# Side-chain swaps in a nanobody against a molybdopterin synthase sulfur carrier subunit

The target was the sulfur carrier subunit of molybdopterin synthase from Actinomycetes.

Target sequence: MTFSACAPDRWGEGVASASLEVPGTLAPLWGEQRRAVIEFDTGAPLADFLDQAAQGHPRFARRIRDETGAVRRYVNVFIDGENARALEGLATVVPDGASVLIIQSVAGG

Starting nanobody, numbered sequentially along the chain: QVQLQESGGGLVQAGGSLRLSCAASGNSSLLKLMGWYRQAPGKEREFVAAIQTSGYTVYADSVKGRFTISRDNAKNTVYLQMNSLKPEDTAVYYCASLVKGYWGQGTQVTVSS

Co-folded model of the target and the binder:
């Protein structure tokens, strides 16, 4: 096995992947899955990543974002352990190979 | 990678308090977001609380106002102060690194009425 047999991820500069993990309460709305690897365009913001992950799952999409597209206030999205709200929010670029985690909870204080 | 050691579980009467501790070691980037999950018999593991290195905290609705998560970054130790305990809080409590899903062995908390 050499470079010519490498997966598209080495040669596909336009495609990235990251894992998404969701709380168990969302799994029924997301095809009975708790975790999946999502393929998306390299350099895409979190908004596009979430759109890709929610494709075909409108009830899941509505549970994490409202009709304006904003992330609901009781929903936290972490990218490699950093809350997206502390970054660029939905404009935050999702790195290739990132671990994205959704927690449904209120911010503490 | 990451090692997590929970302590502080036990038996307590309803209305009582317990403090759980989690000593963590390993790759510091994997310790950026730490937290607690719990699992009661016959139920799925559920989120309890999480804390970032910065001190930012997140709580499940069921525990907010009763539980407080904190951390000592110098000791890499995360704490869960559990007040006003209810029988419904009975579970095995797991410390977790939430960056990549590392888990401790769990500590039993039993709240009697």

All structures and binding effects described here, however plausible, were computed rather than measured.

## 1. Threonine 57 to alanine

The first design changed threonine 57 to alanine in the nanobody's CDR2 loop, where the threonine had only grazed target Gly108 and Gly109. The modelled interaction got stronger, and this design replaced the starting nanobody as the reference, the best design so far and the basis for the next swap. Ala57 made no persistent contact with the target. A smaller side chain may have let the loop lie more comfortably beside the target's glycine-rich tail.

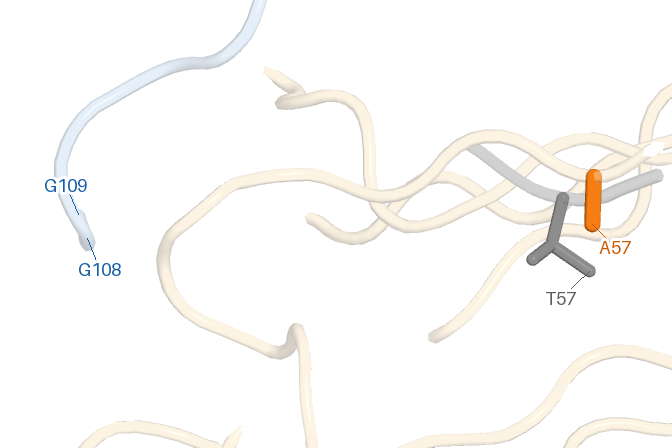
Threonine 57 to alanine, with the old side chain in gray, the new one in orange, and target Gly108 and Gly109 in blue. Here and below, any dashes link polar atoms that lie close in one sampled model; the text counts only contacts that most of the models share.

## 2. Glutamine 52 to glutamate

Gln52 in CDR2, which rested against target Phe78 and hydrogen-bonded to target Glu82, was swapped for glutamate. The change was predicted to be strongly deleterious and was discarded. The variant could not be placed reliably on the target. Glutamate has nearly the shape of glutamine but lacks its hydrogen-bond donor, so the swap probably turned a favorable contact with Glu82 into repulsion between two negative charges.

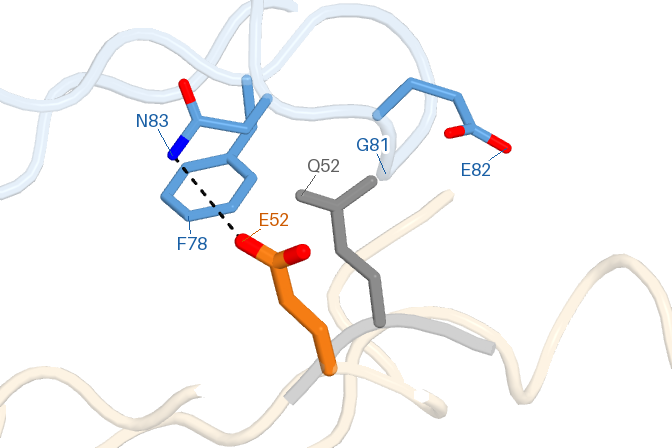
Glutamine 52 to glutamate, beside target Phe78, Gly81, Glu82 and Asn83.

## 3. Leucine 33 to glycine

This design changed leucine 33 to glycine in CDR1, where the leucine lay against target Phe78 and Gly81. It scored below the reference, which was retained. No well-defined binding mode emerged. Removing the side chain presumably left the Phe78 ring less covered, and glycine may also have loosened the loop.

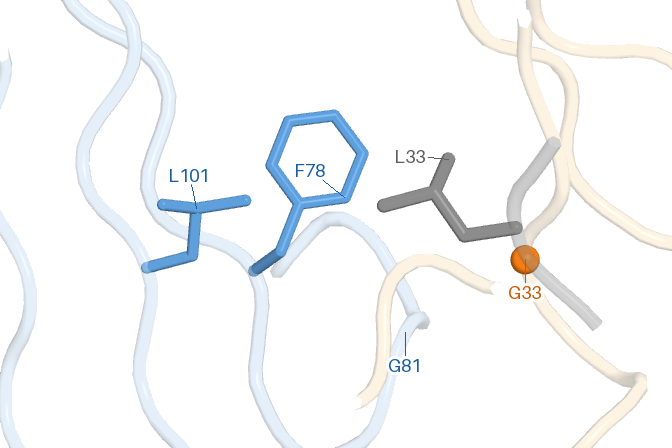
Leucine 33 to glycine, with target Phe78, Gly81 and Leu101.

## 4. Leucine 98 to phenylalanine

In CDR3, Leu98 made a hydrophobic contact with target Leu101. When it was swapped for phenylalanine, the modelled interaction got much weaker, so leucine stayed. The arrangement of the complex became uncertain. Both side chains are nonpolar, which suggests that the difficulty lay in the size or shape of the rigid ring.

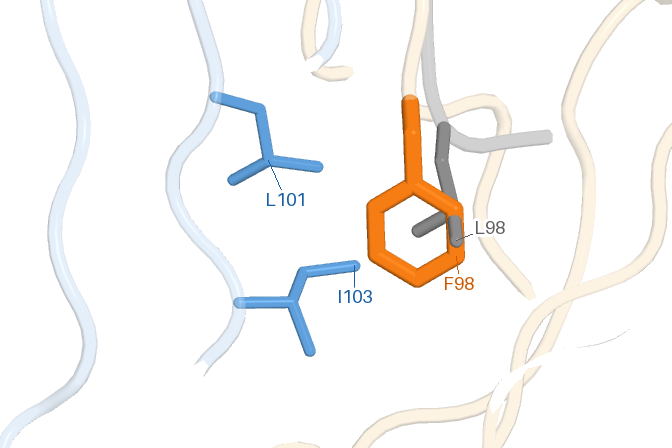
Leucine 98 to phenylalanine, near target Leu101 and Ile103.

## 5. Tyrosine 56 to phenylalanine

The swap of tyrosine 56 to phenylalanine removed the hydroxyl from a CDR2 residue that just brushed target Asn83. It was predicted to be neutral, and the reference was unchanged. The nanobody shifted on the target, and Phe56 found no lasting partner there. The hydroxyl thus seemed to contribute little.

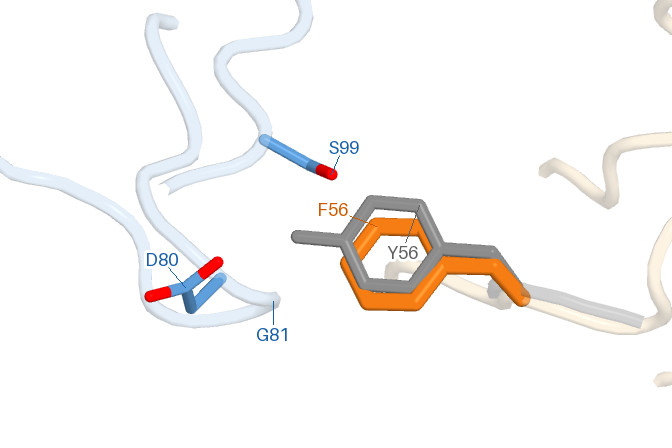
Tyrosine 56 to phenylalanine, with the old binder superimposed on the new pose and target Asp80, Gly81 and Ser99 shown.

## 6. Tyrosine 56 to threonine

The same Tyr56, with its marginal contact to target Asn83, was next swapped for threonine. This design scored above the reference and took its place, carrying Thr56 together with Ala57. Thr56 had no stable contact of its own, but hydrogen bonds appeared elsewhere, from nanobody Lys32 to the backbone of target Asp80 and between the backbones of nanobody Ala57 and target Gly108. Since phenylalanine had made little difference, trading the ring for a short side chain may have let the nanobody settle closer.

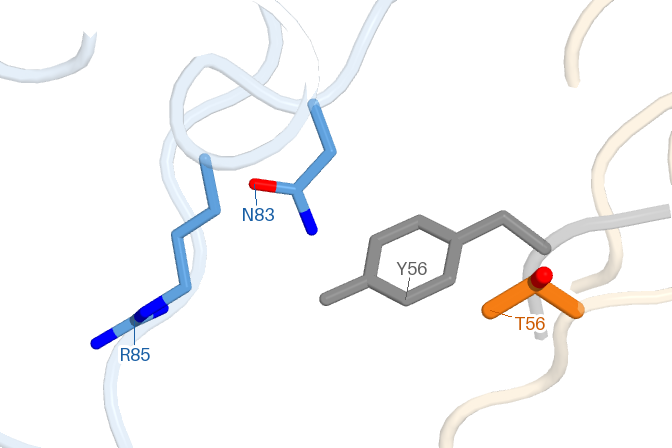
Tyrosine 56 to threonine, with target Asn83 and Arg85.

## 7. Leucine 98 to phenylalanine, with Thr56 present

Leucine 98 to phenylalanine was then applied to the updated reference, in which the leucine still leaned on target Leu101. The design scored far below that reference and was set aside. Once more, no dependable pose was found. The change in CDR2 had apparently done nothing to accommodate a ring at this CDR3 position.

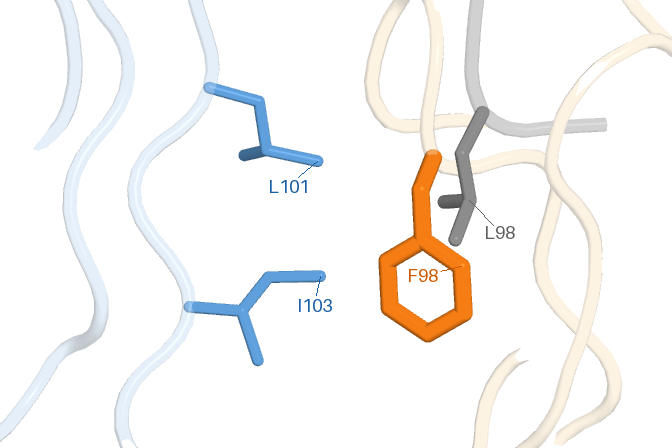
Leucine 98 to phenylalanine, shown with target Leu101 and Ile103.

## 8. Valine 58 to isoleucine

Valine 58 to isoleucine added one carbon to a CDR2 side chain that sat against target Ser105. The swap was predicted to be beneficial and joined the reference. Ile58 kept the Ser105 contact and also reached target Asn76, Phe78 and Ile103, although nanobody Leu98 lost its contact with target Leu101. The longer branch probably filled space over the target's strands, burying enough of the nonpolar Phe78 and Ile103 to outweigh that loss.

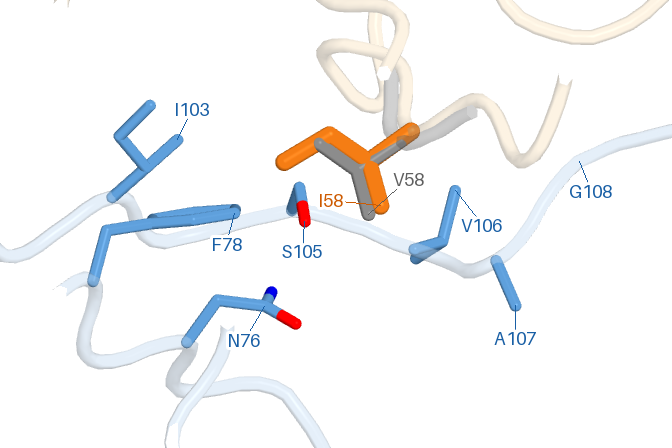
Valine 58 to isoleucine, among target residues including Asn76, Phe78, Ile103 and Ser105.

## 9. Tyrosine 59 to lysine

Tyr59 in CDR2 lay against target Gly108 and shared a backbone-to-backbone hydrogen bond with target Val106. Swapping it for lysine made the modelled interaction far weaker, and tyrosine was kept. The variant had no clear placement on the target. Lysine could in principle form the same backbone bond, so the loss more likely came from replacing a broad ring, which may have steadied the target's tail, with a flexible, charged chain.

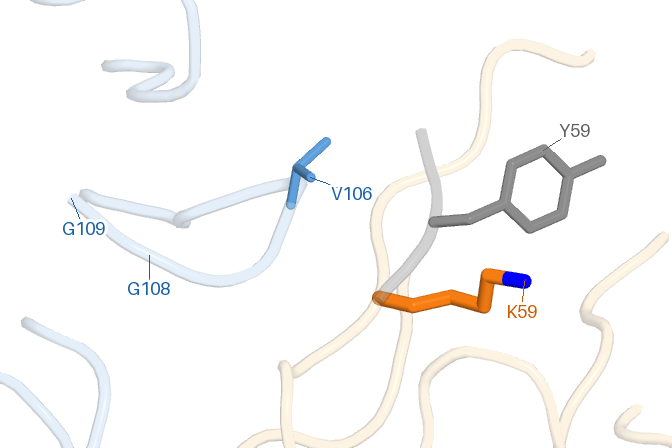
Tyrosine 59 to lysine, beside target Val106, Gly108 and Gly109.

## 10. Leucine 33 to phenylalanine

Leucine 33 to phenylalanine enlarged the CDR1 side chain that covered target Phe78 and Gly81. The design scored far below the reference and was not pursued. Phe33 touched the same target residues, and nanobody Lys100 gained a salt bridge with target Asp80, but nanobody Gln52 no longer rested on Phe78. The ring may have crowded Gln52 away, at a cost that the new salt bridge did not repay.

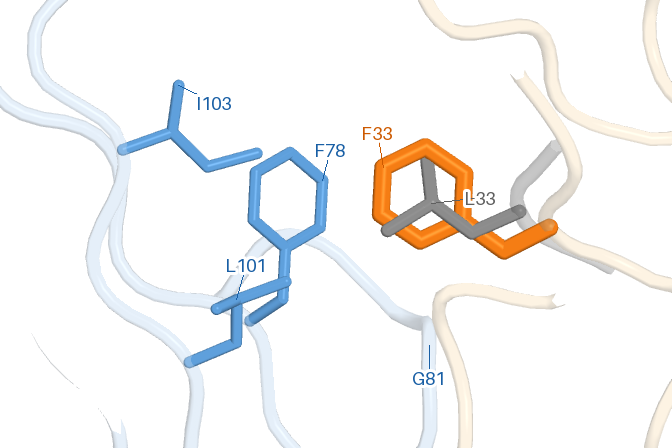
Leucine 33 to phenylalanine, with target Phe78, Gly81, Leu101 and Ile103.

## 11. Alanine 57 to glutamate

Nanobody Ala57, now in glancing contact with target Ala107 and Gly108, was swapped for glutamate. The predicted effect was severely deleterious, so alanine remained. No trustworthy model of the complex resulted. A long, charged side chain probably fitted poorly beside the target's tail, in keeping with the earlier gain from shrinking this residue.

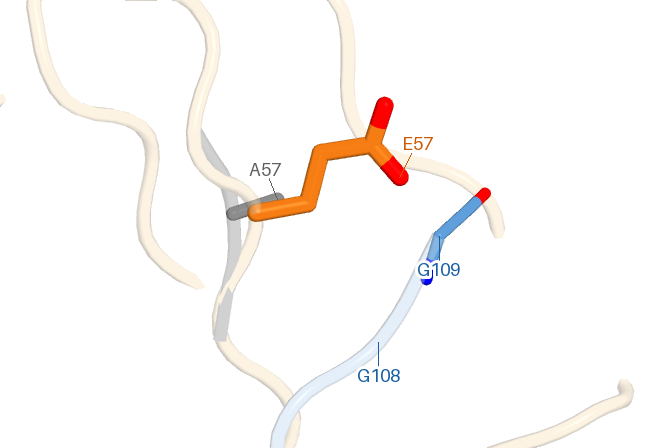
Alanine 57 to glutamate, with the variant superimposed on the earlier pose near target Gly108 and Gly109.

## 12. Isoleucine 58 to asparagine

This design changed isoleucine 58 to asparagine, at the CDR2 position that spanned target Asn76, Phe78, Ile103 and Ser105. The modelled interaction became much weaker, and Ile58 was retained. The nanobody's position on the target was left unresolved. An amide is costly to bury without hydrogen-bond partners, and it was probably a poor substitute for hydrocarbon against Phe78 and Ile103.

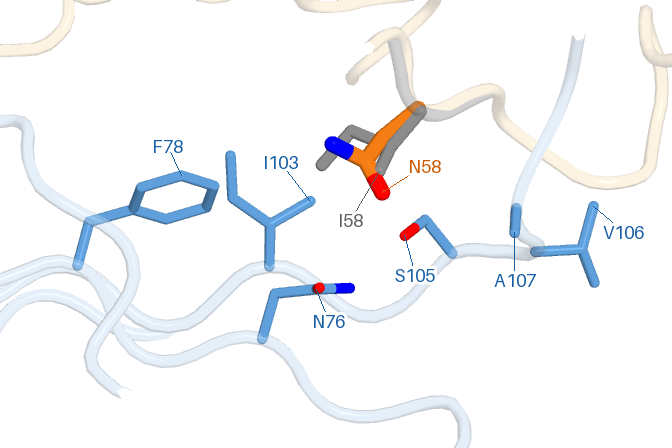
Isoleucine 58 to asparagine, overlaid on the earlier pose with target residues including Asn76, Phe78, Ile103 and Ser105.

## 13. Leucine 33 to glutamine

Nanobody Leu33, still against target Phe78 and Gly81, was swapped for glutamine. The design scored far below the reference and was dropped. Its binding mode was too uncertain for contacts to be assigned. Glutamine is close to leucine in volume, which suggests that this site needed nonpolar character as well as suitable bulk.

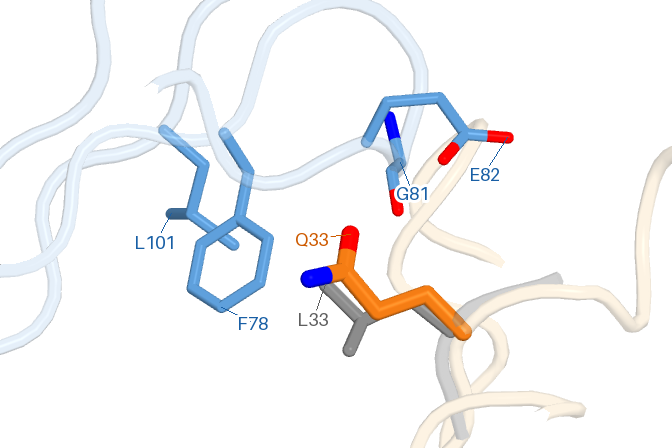
Leucine 33 to glutamine, overlaid on the earlier pose with target Phe78, Gly81, Glu82 and Leu101.

## 14. Serine 29 to phenylalanine

Serine 29 to phenylalanine altered a CDR1 residue that had no consistent contact with the target. The modelled interaction got stronger, and the design became the reference. Phe29 lay against target Asp80, and nanobody Leu98 regained its contact with target Leu101. Aspartate is not a typical partner for an aromatic ring, so the gain may have come from covering more surface at the edge of the site, from the restored CDR3 contact, or from both.

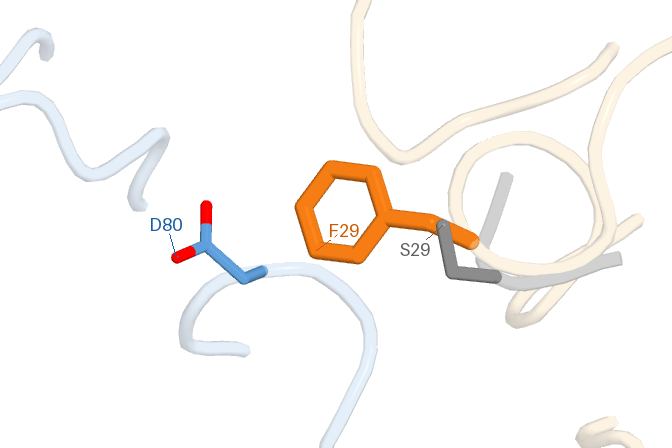
Serine 29 to phenylalanine, next to target Asp80.

## 15. Leucine 33 to serine

Leucine 33 to serine placed a small polar group where the nanobody's leucine had met target Phe78 and Gly81. It was predicted to be highly deleterious and was not carried forward. No convincing pose was obtained. Serine presumably offered neither the reach nor the nonpolar surface needed to cover Phe78.

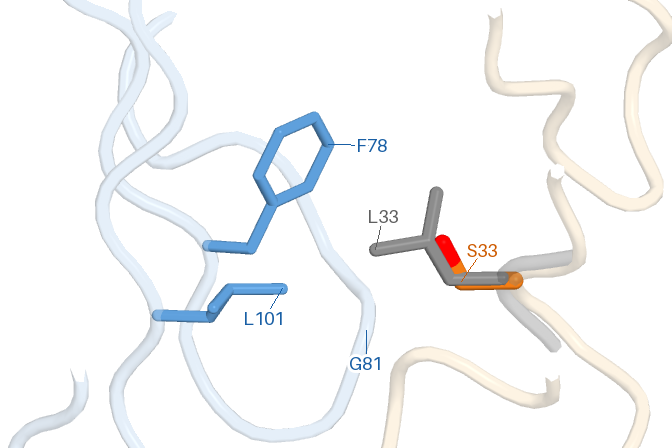
Leucine 33 to serine, superimposed on the earlier pose with target Phe78, Gly81 and Leu101.

## 16. Leucine 98 to valine

Leucine 98 to valine shortened the CDR3 side chain in contact with target Leu101. The design scored far below the reference, and leucine was kept. Val98 still touched Leu101, and nanobody Lys100 gained a hydrogen bond to target Ser99, so the contacts did not explain the drop. Together with the phenylalanine results, it suggested a preference for leucine's particular shape.

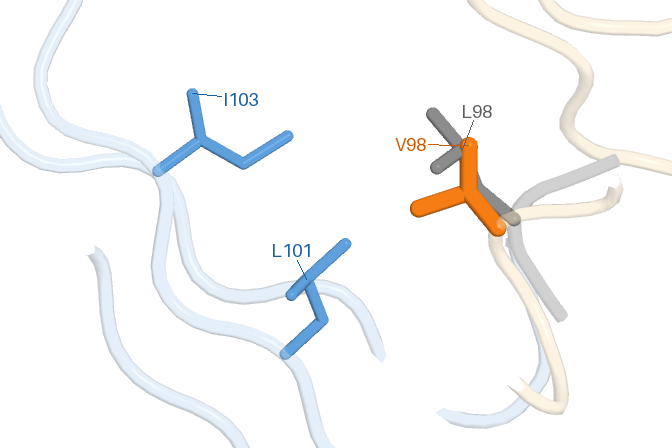
Leucine 98 to valine, near target Leu101 and Ile103.

## The final design and what the predictions favored

Design 14 was the best overall and scored far above the starting nanobody. It combined serine 29 to phenylalanine, tyrosine 56 to threonine, threonine 57 to alanine and valine 58 to isoleucine, and its interface was predicted with confidence.

Final sequence: QVQLQESGGGLVQAGGSLRLSCAASGNSFLLKLMGWYRQAPGKEREFVAAIQTSGTAIYADSVKGRFTISRDNAKNTVYLQMNSLKPEDTAVYYCASLVKGYWGQGTQVTVSS

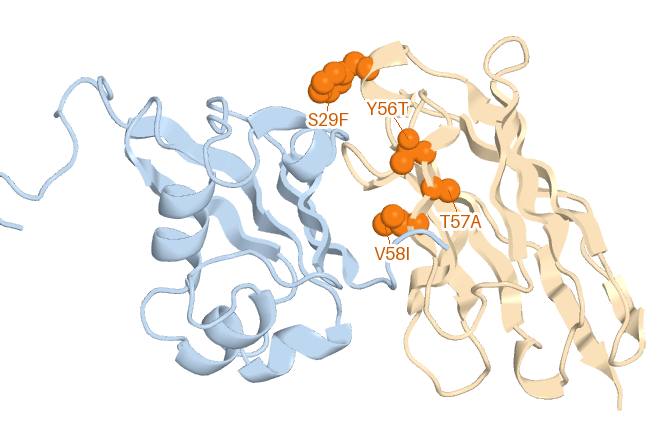
The whole final complex, with the target in pale blue, the binder in pale orange and the side chains that differ from the start as orange spheres.

The predictions favored a binder that covered the target's nonpolar strand residues with medium-sized aliphatic side chains: Leu33 on Phe78, Ile58 across Phe78 and Ile103, and Leu98 on Leu101. Around this core they favored an uncharged amide at binder position 52, where glutamine lay on target Phe78 and hydrogen-bonded to the backbone of target Gly81, and tyrosine at 59, whose backbone paired with that of target Val106. Short side chains were preferred at 56 and 57, and a ring at 29 that could reach target Asp80.

Other binder residues supported the modelled interface but were never varied. Lys32 formed a salt bridge with target Glu82, Phe47 met target Ile103, Asp61 and Lys64 touched target Val106, and Val99 contacted target Asp80 and Ser99.

The predictions disfavored glutamate at binder positions 52 and 57, lysine at 59, polar side chains at 33 and 58, and both larger and smaller replacements for Leu33 and Leu98. They favored keeping those leucines, extending the hydrocarbon modestly at 58, and adjusting side-chain size at positions that had made little or no contact with the target.